# Substitutions in a nanobody against a STAS domain protein

The target is a STAS domain-containing protein from Streptosporangiaceae: MIVITSRETGRGTTEIAVRGDLDSVAAGELRRVLLGAGPAAVELDLSQVEFLDCAGARTLLWADGHLRAMNGTLTVVRPSRLVMRMLRLVEFDRYLSIEKVVGAGSPAPGD

The starting nanobody, numbered sequentially: QVQLQESGGGLVQAGGSLRLSCAASGSSGKYIFMGWYRQAPGKEREFVAGITVHGFTFYADSVKGRFTISRDNDTVYLQMNSLKPEDTAVYYCAAVGLRQDDENSGKVYWGQGTQVTVSS

Structure prediction before any mutation:
Amino acid sequence: MIVITSRETGRGTTEIAVRGDLDSVAAGELRRVLLGAGPAAVELDLSQVEFLDCAGARTLLWADGHLRAMNGTLTVVRPSRLVMRMLRLVEFDRYLSIEKVVGAGSPAPGD
Amino acid sequence: QVQLQESGGGLVQAGGSLRLSCAASGSSGKYIFMGWYRQAPGKEREFVAGITVHGFTFYADSVKGRFTISRDNDTVYLQMNSLKPEDTAVYYCAAVGLRQDDENSGKVYWGQGTQVTVSS
């Protein structure tokens, strides 16, 4: 079951955390949350996401483009190695701002 | 300098159709995202439709099933069918540069807008 939480920080950023699988249903909910946000620097915390499918990955691309068009930014923070593997497989990692990859000091399988 | 030029707006009766075009010039089209936004008087600019570099399309719920976005290199199109008075707005084209490997990195370009008016 997907849980999406959002909060404004004192730093002028919007922190959005996703828990659960980021599949087509969750991607739709995330899109609605992002469409409701005004121009913002968004940190999207994926540390509690264990599964990302193609719909989820496509929505991240959309989110990056949409937020930048609205004079905001998207930073994906703490994606797991499995999430990163999916992003690399579809080659979307080169298009996204990604920080604090979980296990960044350890070799990733297949990369 | 990248410039976006919208065309295709106008006055149309409800139920009618219009096709908007947006051509990007000044640089080869290395854009992660191109999209249409609209702004009605007294309202905030809102997302209408977008297309990513890989051709994935996204639509606002209010236009899904009626509008179709497509892209041919540096030109993006918006086919608008079954138009309603609430679709009346200035439509803006936006293009967002690829983040990493593009001279357009981190840049956002907007067109000047084209008026769409749907009469009842």

All structures and binding outcomes here are computer predictions, not measurements.

## F56L and R99Y

The binder's F56, in CDR2, rests against target R58 and F92, while R99 in CDR3 forms a salt bridge with target D64. The variant is predicted to bind far worse than the starting design, which remains the parent. L56 loses F92, and Y99 hydrogen bonds to target R68 while the binder's G97 stops doing so. The two substitutions' effects can't be separated.

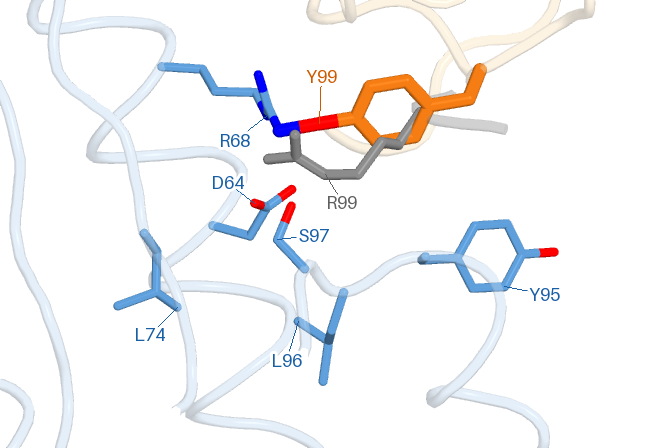
R99Y near target D64, R68 and Y95, with the old side chain gray, the new one orange and target residues blue. Here and below, any dashes link polar atoms that lie close in one sampled model; the text counts only contacts that most of the models share.

## H54T

H54 in CDR2 sits against target F92 and Y95. Threonine here is expected to help, and this variant becomes the parent. T54 keeps only F92, but nearby binder T52 now reaches target W62. A smaller side chain may let the loop settle more comfortably.

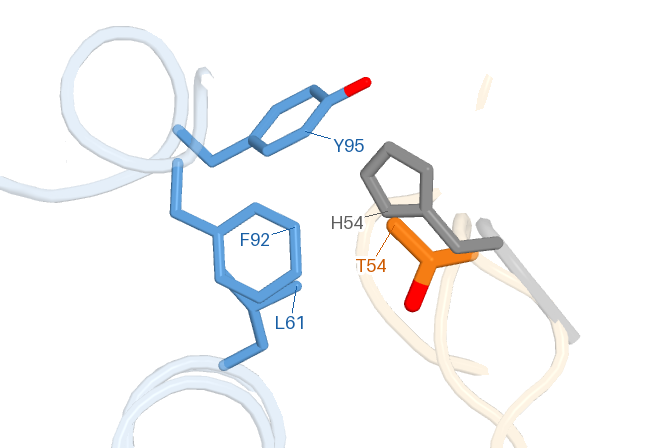
H54T beside target L61, F92 and Y95.

## K30R and G106K

K30 in CDR1 has no lasting contact with the target, and G106 in CDR3 only grazes target R68. Predicted binding is about the same, so the parent stays. The new side chains engage no more than the old ones, which probably explains the indifference.

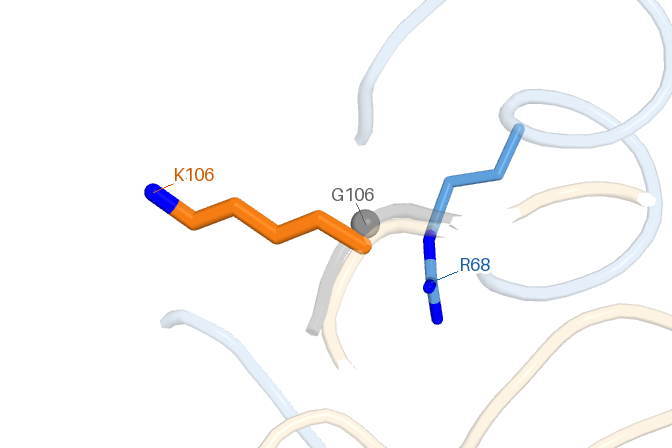
G106K next to target R68.

## V53I and V108G

V53 in CDR2 touches target Y95, and V108 in CDR3 leans on target R68. The pair is predicted to bind better, and both substitutions carry forward. I53 retains Y95, while G108 makes a backbone-to-backbone hydrogen bond with R68. The binder's G106 backbone also bonds to R68, and its K107 meets target N71. Removing the valine side chain plausibly lets CDR3 lie closer, though I53 may contribute too.

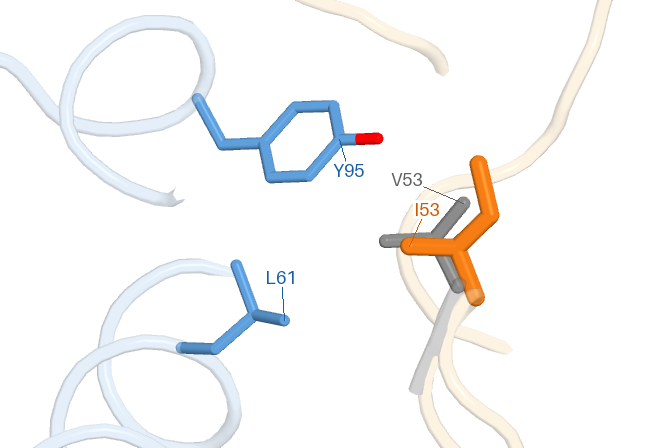
V53I with target L61 and Y95.

## R99P

In the new parent, R99 pairs with target D64, hydrogen bonds to the backbone of target L74 and Y95, and touches target S97 and R68. Proline leaves predicted binding essentially unchanged and is not kept. P99 merely brushes R68 and Y95. Perhaps arginine's bonds are offset by the cost of placing its positive charge beside that of R68.

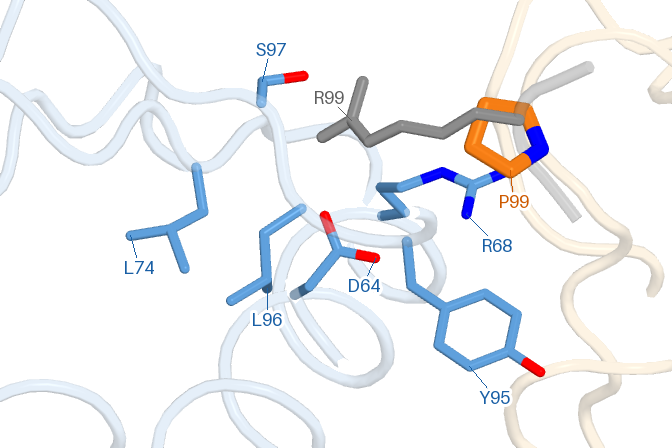
R99P among target D64, R68, L74 and Y95.

## I32W and G106Y

I32 in CDR1 contacts target L61 and Y95, and the binder's G106 backbone bonds to target R68. Together these substitutions are expected to hurt badly. W32 adds target D64, G65 and R68, but Y106 loses the hydrogen bond, and CDR2 gives up contacts with target W62, F92 and Y95. Extra bulk at either site may push neighboring residues out of place.

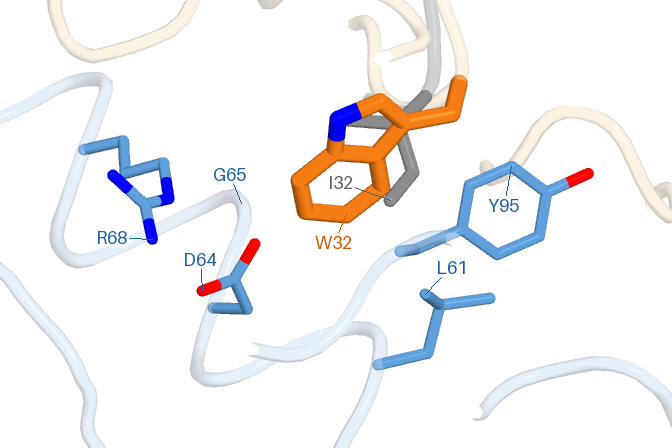
I32W against target L61, D64, G65, R68 and Y95.

## F58D

The binder's F58, in CDR2, lies across target R31, R58, T59 and W62. With aspartate there, the nanobody is predicted to bind much worse. D58 gains a salt bridge to R31 and still touches W62, but loses the target's R58 and T59. A charge pair apparently cannot replace a broad aromatic face on this helix.

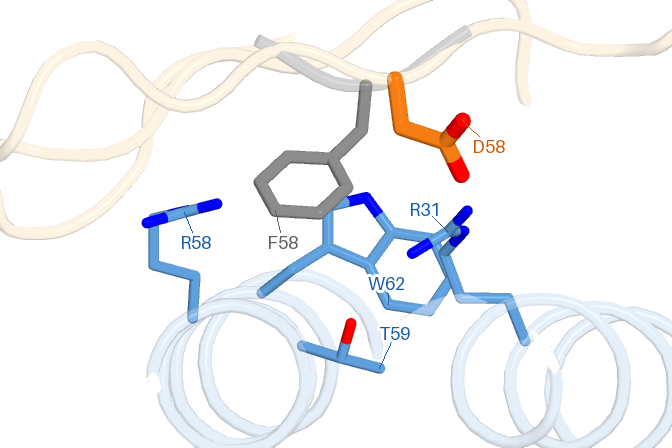
F58D facing target R31, R58, T59 and W62.

## G106K

Lysine is tried again at binder G106, whose backbone now bonds to target R68. The prediction hardly moves, and glycine stays. K106 makes only glancing contact with R68, suggesting that this particular hydrogen bond is dispensable.

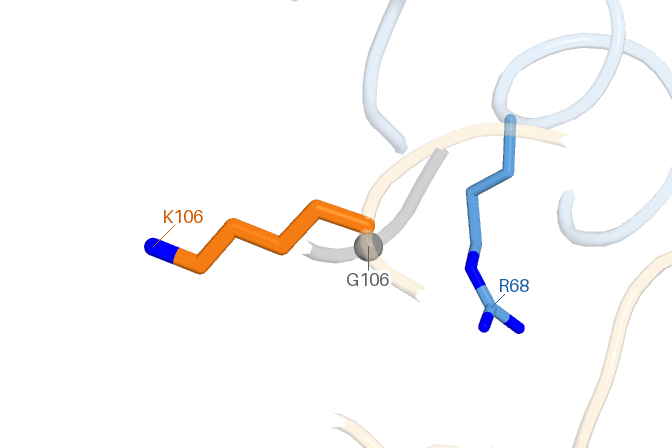
G106K alongside target R68.

## F33Y and R99F

F33 in CDR1 covers target W62, G65 and H66, while binder R99 holds its polar contacts around target D64. The variant is predicted to bind about as well as the parent and is set aside. Y33 trades W62 for target A69, and F99 finds no stable partner. Again, the arginine's contacts look optional.

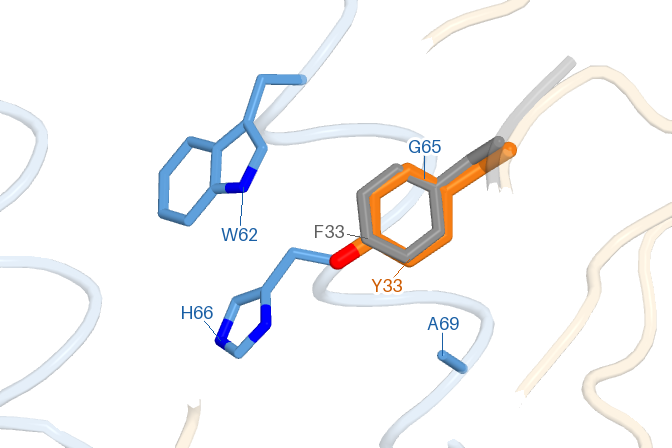
F33Y by target W62, G65, H66 and A69.

## T52L

T52 in CDR2 nestles against target L61 and W62. Leucine is expected to make little difference, so threonine remains. L52 keeps both neighbors and adds target R58. The site seems to have room for a larger hydrophobic side chain without rewarding it.

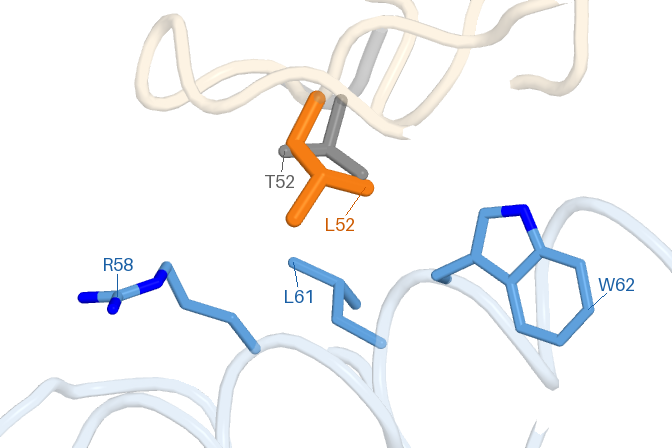
T52L near target R58, L61 and W62.

## Q100L

Q100 in CDR3 makes no consistent target contact. Predicted binding holds level with leucine, and the parent stands. L100 settles against target R68, while binder R99 loses its salt bridge to target D64 and gains a backbone hydrogen bond to R68. These gains and losses may cancel.

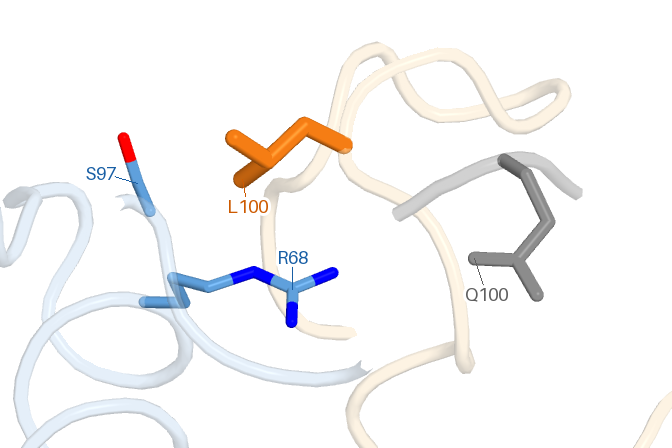
Q100L near target R68 and S97, with the parent overlaid on the variant's pose.

## G108E

The binder's G108 bonds to target R68, backbone to backbone. Glutamate is expected to hurt severely. E108 presses against R68 without that bond, and binder F33 and V96 lose target H66 and G65, respectively. Valine also lacked the bond, so a side chain here probably blocks the backbone's close approach.

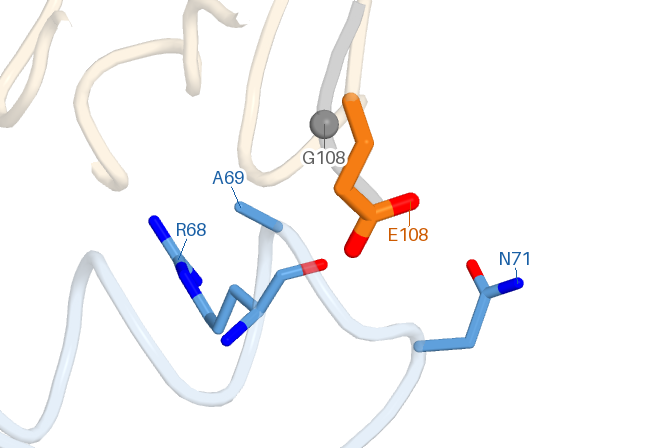
G108E beside target R68, A69 and N71.

## F33Y and G97A

Binder F33 touches target W62, G65 and H66, and the backbone of G97 in CDR3 bonds to target R68. No real change in binding is predicted, and neither substitution is adopted. Y33 and A97 preserve these contacts, so the added hydroxyl and methyl groups appear to fit.

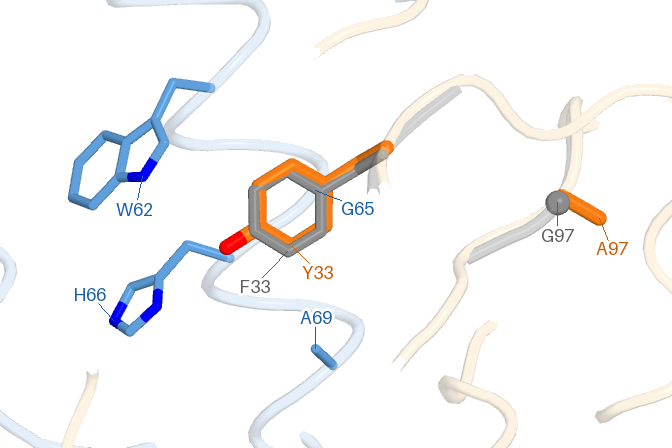
F33Y and G97A with target W62, G65, H66 and A69.

## F58G and R99S

Binder F58 spans target R31, R58, T59 and W62, and binder R99 pairs with target D64. This variant is predicted to bind worse. G58 only skims W62, and S99 scarcely reaches target R68. Since position 99 tolerates other replacements, the missing ring is the likelier cause, although F58G is not tested alone.

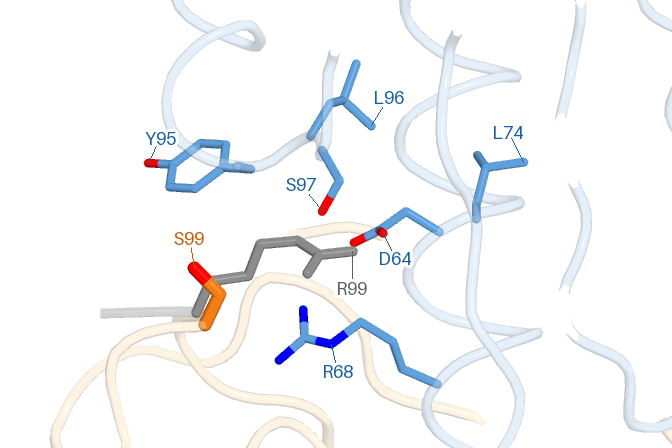
R99S near target D64, R68 and Y95.

## T54Q and F58D

In CDR2, T54 contacts target F92, and F58 covers the patch around target W62. Predicted binding is far worse than the parent's. Q54 retains F92, but D58 holds only target R31, with a salt bridge. The result echoes F58D alone and suggests that glutamine cannot make up for the lost ring.

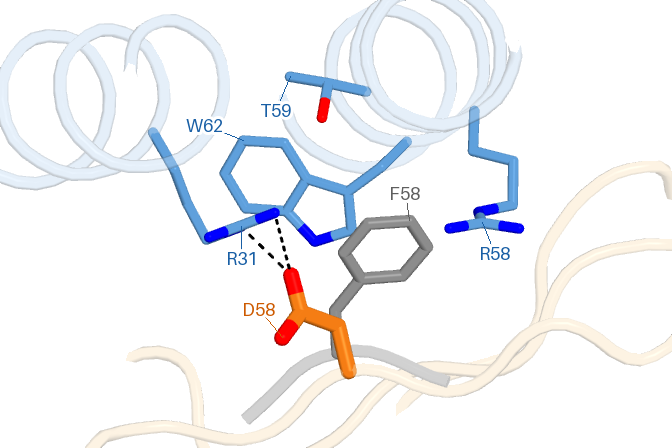
F58D amid target R31, R58, T59 and W62.

## T54G and R99P

Binder T54 rests on target F92, while binder R99 bonds to target D64, L74 and Y95. The combination is expected to be roughly neutral, leaving the parent in place. G54 loses steady contact, P99 lies against Y95, and binder G106 drops its bond to target R68. None of the lost contacts seems essential.

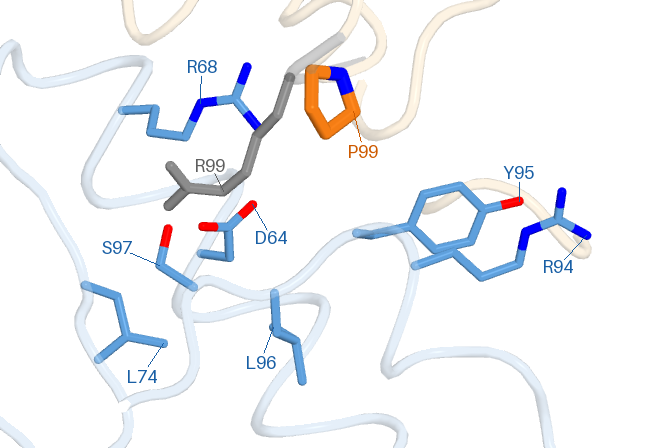
R99P with target D64, R68, L74 and Y95.

## What the predictions favor

The best design carries H54T, V53I and V108G and is predicted to bind far better than the start, with a confidently modelled interface.

Its sequence: QVQLQESGGGLVQAGGSLRLSCAASGSSGKYIFMGWYRQAPGKEREFVAGITITGFTFYADSVKGRFTISRDNDTVYLQMNSLKPEDTAVYYCAAVGLRQDDENSGKGYWGQGTQVTVSS

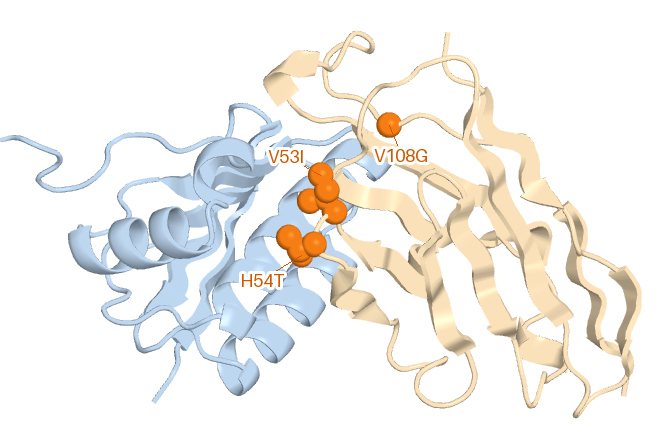
The final complex, with the target pale blue, the binder pale orange and the substituted side chains as orange spheres.

The predictions favor a binder that covers the target helix from R58 to M70 with aromatic side chains and brings its own backbone close to target R68. The clearest preferences are phenylalanine at binder position 58, over target T59 and W62, and glycine at binder position 108. Threonine is favored over histidine at binder position 54, near target F92, and glycine also appears tolerated there.

The binder's F33, Y37, F47, V96 and W110 line the same helix, while its I32, I53 and L98 give target Y95 hydrophobic company. Several of these are never varied, so their importance is inferred from contacts alone. Binder positions 30, 52, 99 and 100 accept some changes with no predicted gain.

The models disfavor trading the binder's F58 ring for a salt bridge or placing a side chain such as glutamate at 108. They also disfavor the bulky I32W and G106Y pair, and F56L combined with R99Y. On this target, predicted binding seems to depend more on a close fit than on added contacts.